# Fitting a nanobody to a sulfur carrier protein

A phenylalanine sits on a loop of the molybdopterin synthase sulfur carrier subunit from Acidobacteriota, with a methionine and charged residues nearby. This patch was the site for a designed nanobody. All structures and binding outcomes here were computed, and none was measured.

Target sequence: MKREICIRVMFFASTADVVGKRTIEVLVPEGSKSKELFDKLIAEFPELSDKKLLFAVNQEYANGNEVLRDGDEVAIFTPVSGG

Starting nanobody: QVQLQESGGGSVQAGGSLRLSCVASGSGLTLLAIDWYRQAPGKQRELVAGIYGKDITYYGDFVKGRFTISRDNAKNTVYLQMDSLKPEDTAVYYCAALWRSPSREYYDYWGHGTQVTVSS

Structure prediction before any mutation:
Amino acid sequence: MKREICIRVMFFASTADVVGKRTIEVLVPEGSKSKELFDKLIAEFPELSDKKLLFAVNQEYANGNEVLRDGDEVAIFTPVSGG
Amino acid sequence: QVQLQESGGGSVQAGGSLRLSCVASGSGLTLLAIDWYRQAPGKQRELVAGIYGKDITYYGDFVKGRFTISRDNAKNTVYLQMDSLKPEDTAVYYCAALWRSPSREYYDYWGHGTQVTVSS
């Protein structure tokens, strides 16, 4: 059986407004890739899917291939369209 | 323990510029992000700009290239350069900081705000 790990997810900019929360904790199987977490978040909060999203893992831009570890911090932003 | 101070607000004619500053300090805590929000009377607070970590920046849709956020890494100071100001930019501007404790607790701390007034 795969052990689960706890990921700290932070919502920035309009993503916080859409979700209604600043931070949540999400459980994923040990060994999960960051893309699997991103897909899970979009499934849980479908209003995010109407936006182009940018992700970071531990304060660095993420491409979805990062292997997550227990206690990792994941941040979610909308890219600036007018900035 | 935690201190967050905005400055640089004031009055300016439409088309003008202002530069806001936000100075943050917090003994024993890790600063993760500094955001600028604004709130006009009778309106909901809205994001203007923010910086997460060293160099990840983001802006509200209304900014449309008129504002620029930057950080002085040596001073834990974040600047908001506001150009091409419009009367609809009139609001109280707040900086907000996201902090992390050593025990991995997260909280937002808000400044008291600085007034920006743009006359037509």
């Amino acid at each position: 059986m795969k052990r689960e790990i706890c990921i700290r997810v932070m919502f920035f900019a309009s993503t916080a407004d859409v979700v209604g929360k600043r931070t949540i904790e999400v459980l994923v199987p040990e060994g999960s890739k960051s893309k699997e977490l991103f897909d899970k978040l979009i499934a849980e909060f479908p209003e995010l899917s109407d936006k182009k999203l940018l992700f970071a893992v531990n304060q660095e831009y993420a491409n979805g291939n990062e292997v997550l570890r227990d206690g990792d911090e994941v941040a979610i932003f909308t890219p600036v369209s007018g900035g | 323990q935690v201190q967050l101070q905005e400055s640089g607000g004031g009055s300016v004619q439409a088309g003008g510029s202002l530069r806001l500053s936000c100075v943050a300090s917090g003994s024993g805590l890790t600063l993760l992000a500094i955001d600028w929000y604004r709130q006009a009377p009778g309106k909901q607070r809205e994001l203007v700009a923010g910086i997460y970590g060293k160099d990840i920046t983001y802006y509200g849709d209304f900014v449309k290239g008129r504002f620029t956020i930057s950080r002085d890494n040596a001073k834990n100071t974040v600047y908001l350069q506001m150009d091409s100001l419009k009367p609809e930019d009139t609001a109280v501007y707040y900086c907000a900081a996201l902090w992390r404790s050593p025990s991995r607790e997260y909280y937002d701390y808000w400044g008291h705000g600085t007034q920006v007034t743009v006359s037509s």

Numbering runs sequentially along each chain, without an antibody scheme. At the start, the binder's A33, Y52, Y58 and L98 surrounded that phenylalanine, the target's F12. The binder's D35 and D108 formed salt bridges with target R22, while its R100 and R104 paired with target E73. Each mutant was built on the best design so far, called the template.

## R104->Q

For the R104->Q mutant, we'd expect stronger binding than the starting design's. In CDR3, R104 had bridged to target E73 and hydrogen bonded with R8 and the backbone of G71. Glutamine kept the G71 bond and rested against R8, while binder Y106 gained contact with target T23. An uncharged side chain may sit more easily among the opposing charges here. This became the template.

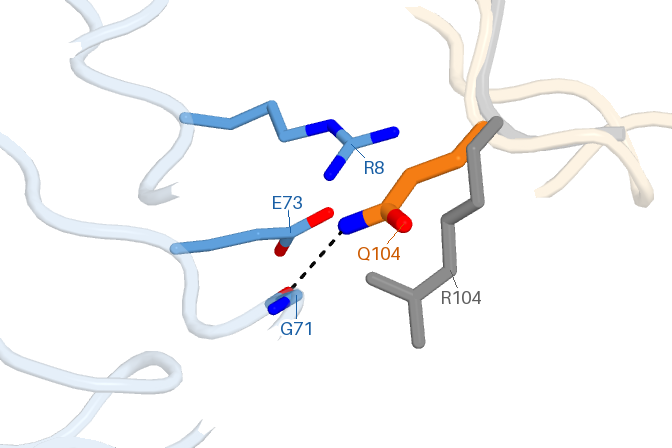
R104->Q beside target R8, G71 and E73, with the old side chain gray, the new one orange and target residues blue. These views use one predicted model apiece and draw its polar contacts as dashes; a bond that most other predictions lack is treated as absent in the text.

## D35->H

With D35->H, the binder appeared to bind far less tightly in the model. This CDR1 position traded its salt bridge with target R22 for contact with F12, and binder L98 also lost touch with R22. A mostly neutral histidine probably could not replace the charge pairing.

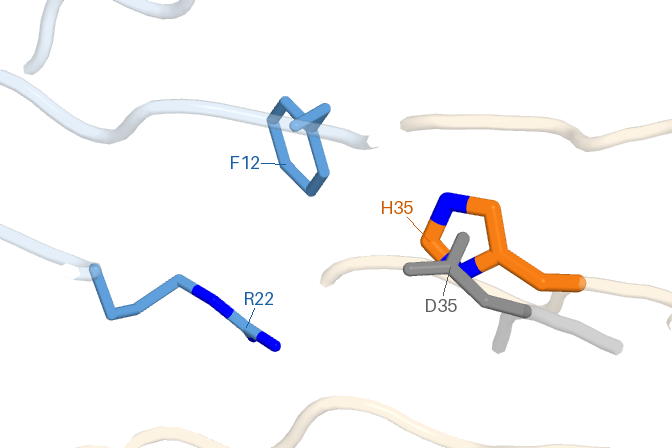
D35->H with target F12 and R22.

## R100->L

R100->L likely made a much looser binder. The CDR3 arginine had lain against target E73 and formed a salt bridge with it, whereas leucine only grazed it. Binder Y52 picked up a hydrogen bond to E73, apparently a poor replacement for a positive partner.

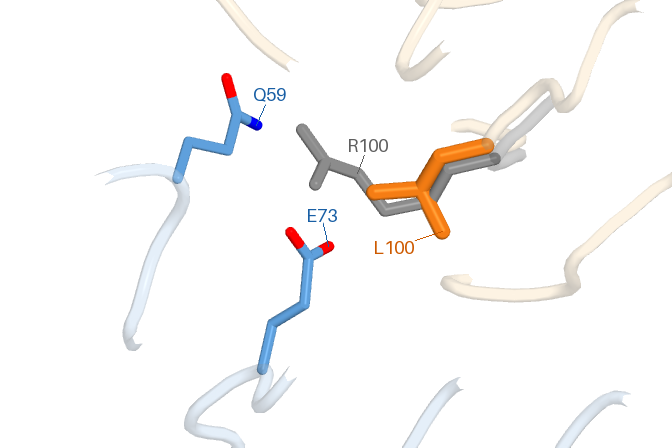
R100->L with target Q59 and E73.

## Y52->G and L98->A

Together, Y52->G and L98->A gave much weaker predicted binding, and no reliable pose emerged. Y52 in CDR2 had covered target M10, F12, Q59, A75 and F77, while L98 in CDR3 had met F12 and R22. Shrinking both presumably removed much of the nonpolar contact, though their effects could not be separated.

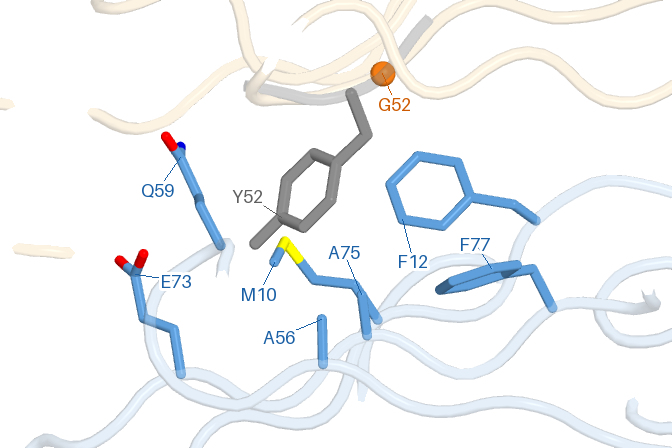
Y52->G with target residues including M10, F12 and F77.

## D55->R and D108->E

The mutant with D55->R and D108->E was predicted to bind far less tightly. Position 55 in CDR2, previously without a steady contact, gained a salt bridge to target E60. In CDR3, E108 kept the bridge to target R22 but no longer lay snugly against it. The extra charge pair did not rescue the combination.

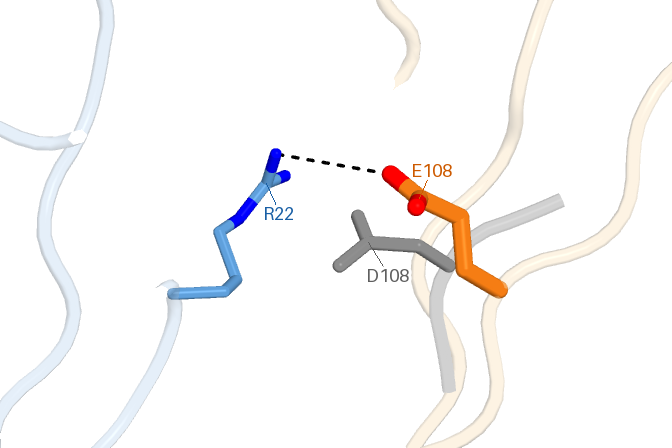
D108->E with target R22.

## Q104->E

Q104->E likely made a looser binder than the template. Glutamate formed a salt bridge with target R8 but gave up glutamine's hydrogen bond to G71, and binder R100 and Y106 both lost close packing with target E73. A negative charge near E73 may have cost more than the bridge returned.

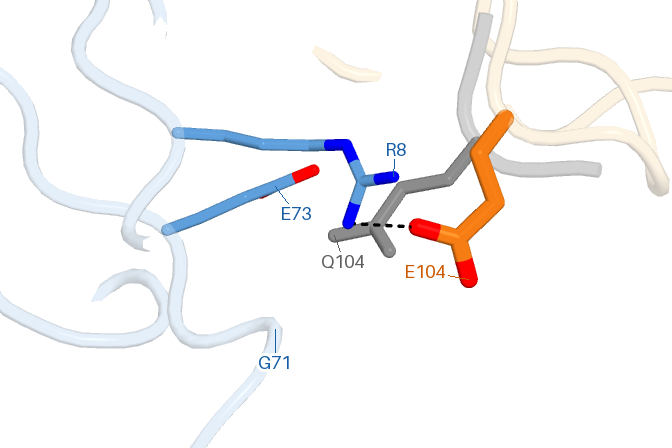
Q104->E with target R8, G71 and E73.

## D108->E

For D108->E alone, we'd expect much weaker binding. The salt bridge to target R22 again survived without the packing, and binder Q104 and Y106 lost contacts with target G71 and E73, respectively. Since the charge was unchanged, glutamate's extra methylene probably spoiled the fit. This substitution could suffice to explain the earlier double mutant, leaving the effect of D55->R unknown.

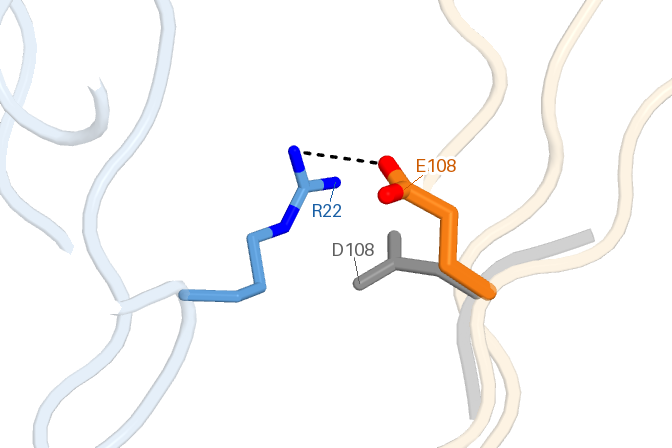
D108->E with target R22.

## I56->Y and R100->K

With I56->Y and R100->K, modelled binding became far less tight. In CDR2, tyrosine kept isoleucine's contacts with target Y61 and F77, left E60 and hydrogen bonded to the Q59 backbone. Lysine preserved the salt bridge to target E73 but lost arginine's packing, and binder Q104 let go of R8 and G71. Either substitution could have been responsible.

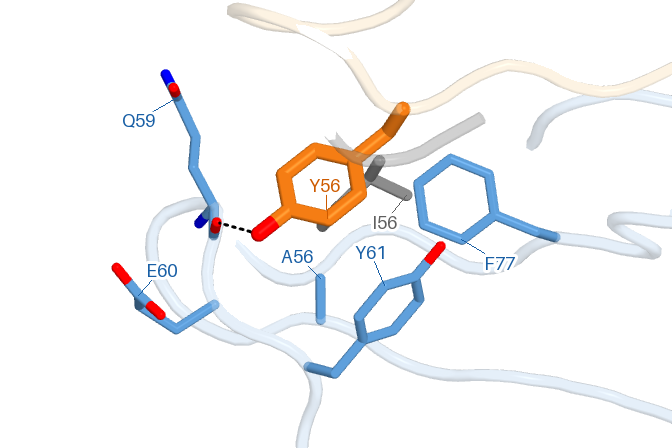
I56->Y with target residues including Q59, E60, Y61 and F77.

## T57->P and Y59->F

T57->P with Y59->F likely produced a much looser binder. Little changed at these CDR2 positions: 57 still brushed target Y61, and 59 still leaned on V80. Farther away, binder Y106 lost packing with target T23 and E73. Proline may have strained the backbone, but the local contacts did not explain the result.

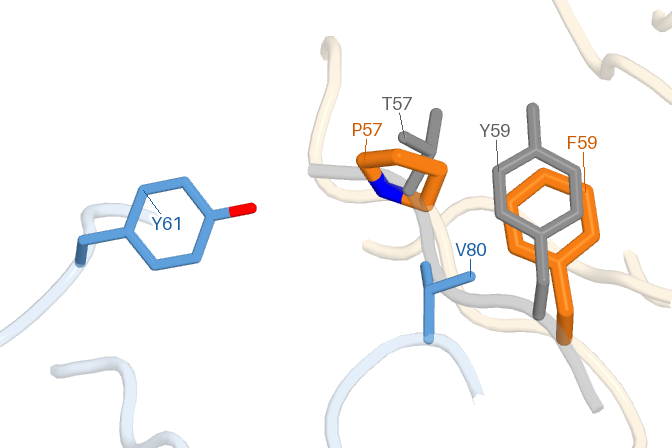
T57->P and Y59->F with target Y61 and V80.

## Y106->L

For the Y106->L mutant, we'd expect binding far below the template's. This CDR3 tyrosine had spanned target R8, M10, T23 and E73, hydrogen bonding to E73. Leucine kept the other contacts but lost E73 entirely, suggesting that the ring's reach and its hydroxyl mattered.

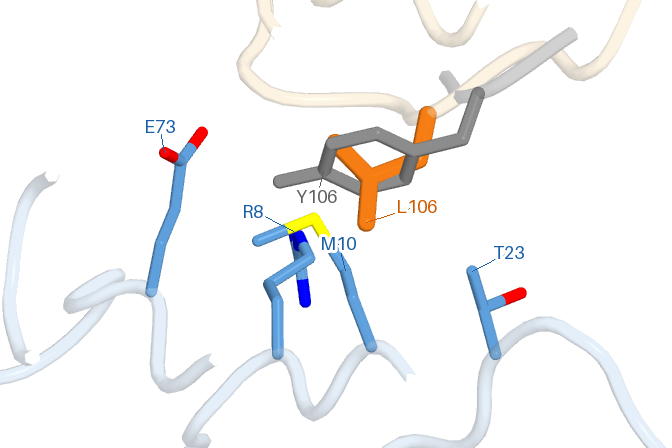
Y106->L with target R8, M10, T23 and E73.

## Y52->L

With Y52->L, the binder appeared to bind about as tightly in the model. Leucine stayed against target F12 and F77 while giving up M10, Q59 and A75. Nonpolar cover for the phenylalanines may have been this position's main job. With no clear gain, the template kept its tyrosine.

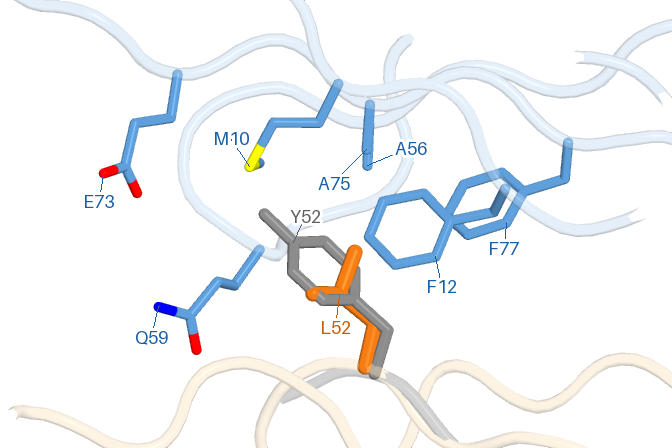
Y52->L with target residues including M10, F12 and F77.

## L32->I and G53->A

L32->I and G53->A together likely loosened binding. Both positions had only skimmed the target. Now I32 in CDR1 pressed on target M10 and A53 in CDR2 on Q59, but binder R100 and Y106 lost packing with E73. The new contacts may have nudged the binder out of a better arrangement.

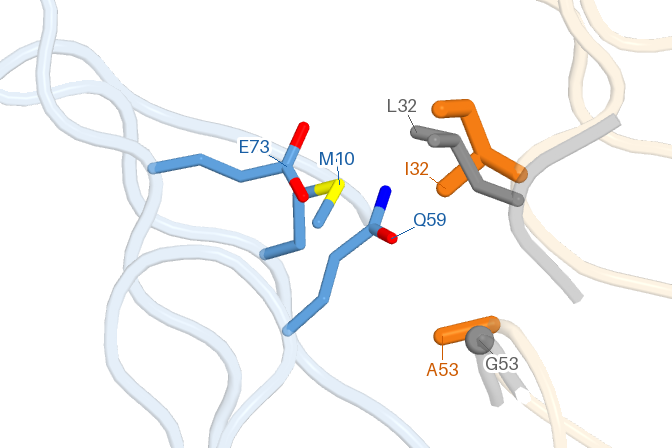
L32->I and G53->A with target M10, Q59 and E73.

## L98->F

For L98->F, we'd expect stronger binding than the template's. Phenylalanine retained leucine's contacts with target F12 and R22 and extended to M10 and T23, with no losses elsewhere. The larger, flat side chain plausibly filled space that leucine had left open. This mutant became the template.

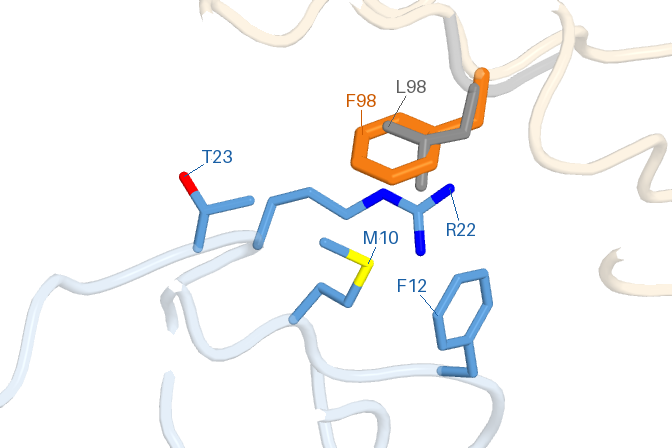
L98->F with target M10, F12, R22 and T23.

## A33->P

With A33->P, predicted binding was far less tight. This CDR1 position still touched target F12, but binder R100 lost packing with E73 and moved near the like-charged target R8, which binder Y106 no longer contacted. Proline's rigid ring and missing backbone NH may have shifted the surrounding loops.

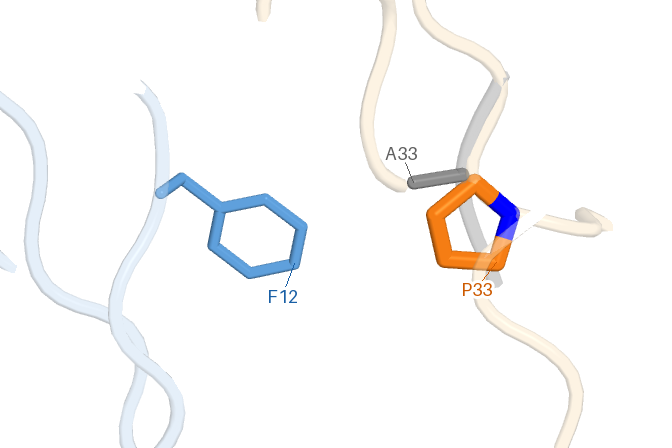
A33->P with target F12.

## Y106->N

Y106->N likely made a much looser binder. Asparagine hydrogen bonded to target T23 but gave up tyrosine's contacts with R8, M10 and E73, and binder R100 again approached R8. Neither leucine nor a small polar residue had replaced tyrosine, suggesting a need for both a broad face and a polar tip.

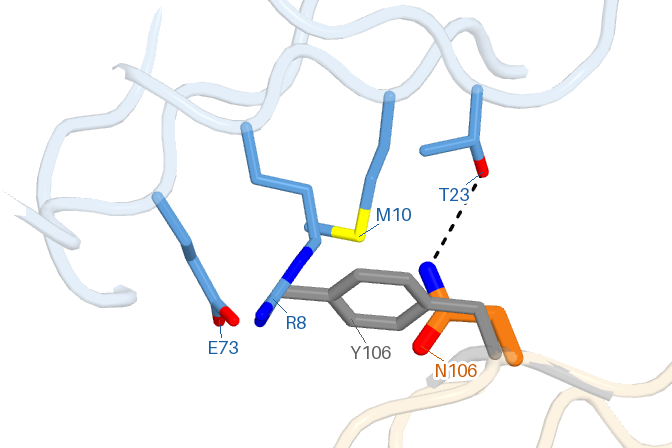
Y106->N with target R8, M10, T23 and E73.

## Y52->D

For the Y52->D mutant, we'd expect much weaker binding. The complex could not be modelled with confidence, so its contacts were unknown. Aspartate would put a short, charged group where tyrosine had covered target M10, F12 and F77, a probable mismatch.

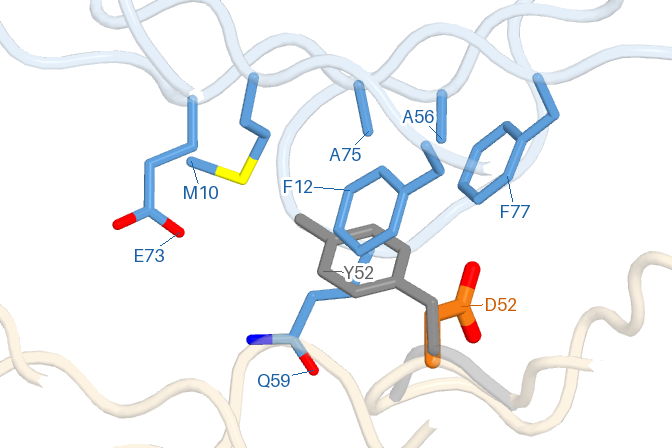
Y52->D laid onto the template's pose, with target residues including M10, F12 and F77.

## Y52->P

With Y52->P, the binder was predicted to bind far less tightly, again without a dependable pose. Proline is nonpolar, but it is shorter than leucine and restricts the backbone. It may have failed to reach target F12 and F77, or distorted CDR2.

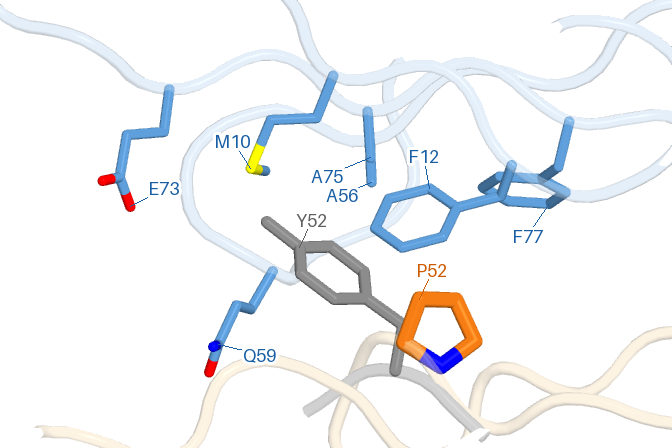
Y52->P with target residues including M10, F12 and F77.

## Y58->W and W99->F

Y58->W with W99->F likely made a tighter binder. In CDR2, tryptophan kept tyrosine's contacts with target F12 and F77 and added A13, although binder Y52 lost F77. Position 99 in CDR3 had no lasting target contact before or after. The broader ring at 58 offered a plausible explanation, but neither substitution was tested alone. Both entered the template.

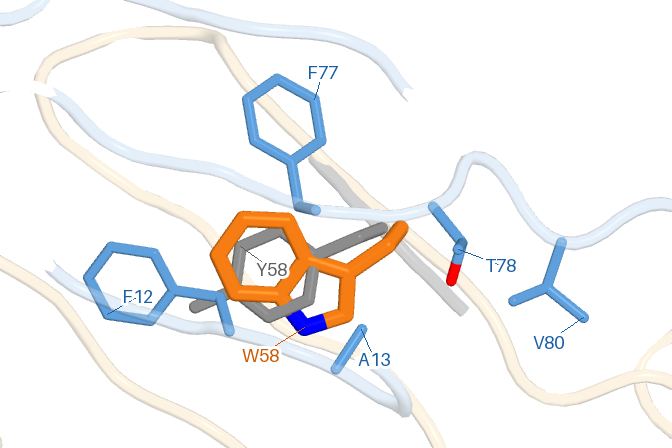
Y58->W with target residues including F12, A13 and F77.

## Q104->Y

For Q104->Y, we'd expect binding on par with the template's. Tyrosine still rested on target R8 but lost the hydrogen bond to G71, while binder framework residue D61 gained contact with target S81 and G82. The G71 bond thus seemed dispensable, even though many weaker mutants had lost it. The template kept glutamine.

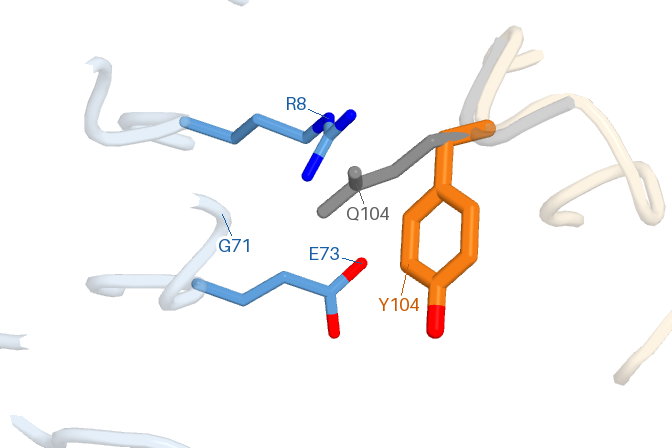
Q104->Y with target R8, G71 and E73.

## What this target wants from a binder

The best design carried R104->Q, L98->F, Y58->W and W99->F. It had a confidently modelled interface and far stronger predicted binding than the starting nanobody.

Final nanobody: QVQLQESGGGSVQAGGSLRLSCVASGSGLTLLAIDWYRQAPGKQRELVAGIYGKDITWYGDFVKGRFTISRDNAKNTVYLQMDSLKPEDTAVYYCAAFFRSPSQEYYDYWGHGTQVTVSS

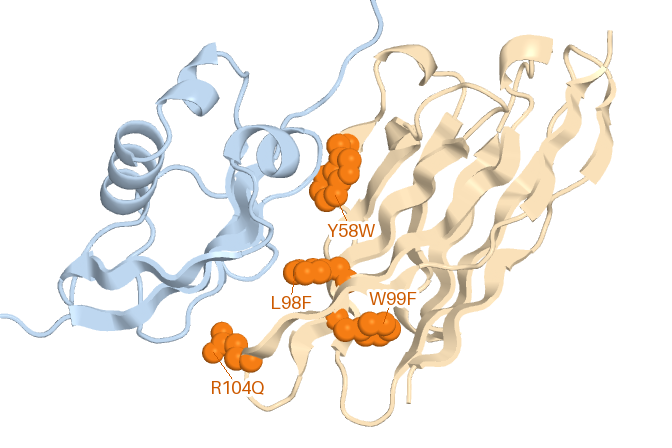
The whole final complex, with the target pale blue, the binder pale orange and side chains that differ from the start as orange spheres.

The predictions favored large nonpolar side chains around the target's M10, F12 and F77. On the binder, that meant phenylalanine at 98, tyrosine or leucine at 52, and tryptophan at 58, the latter tested only alongside F99.

Around that patch, they favored a precise polar fit: aspartates at binder positions 35 and 108 for target R22, and R100 and Y106 for target E73. Position 104, beside target R8, did best with uncharged glutamine or tyrosine.

They argued against aspartate or proline at binder position 52, proline at 33, smaller residues at 106 and a longer acid at 108. An added salt bridge was no guarantee of better predicted binding, especially when the existing packing against the target's R22 or E73 was lost.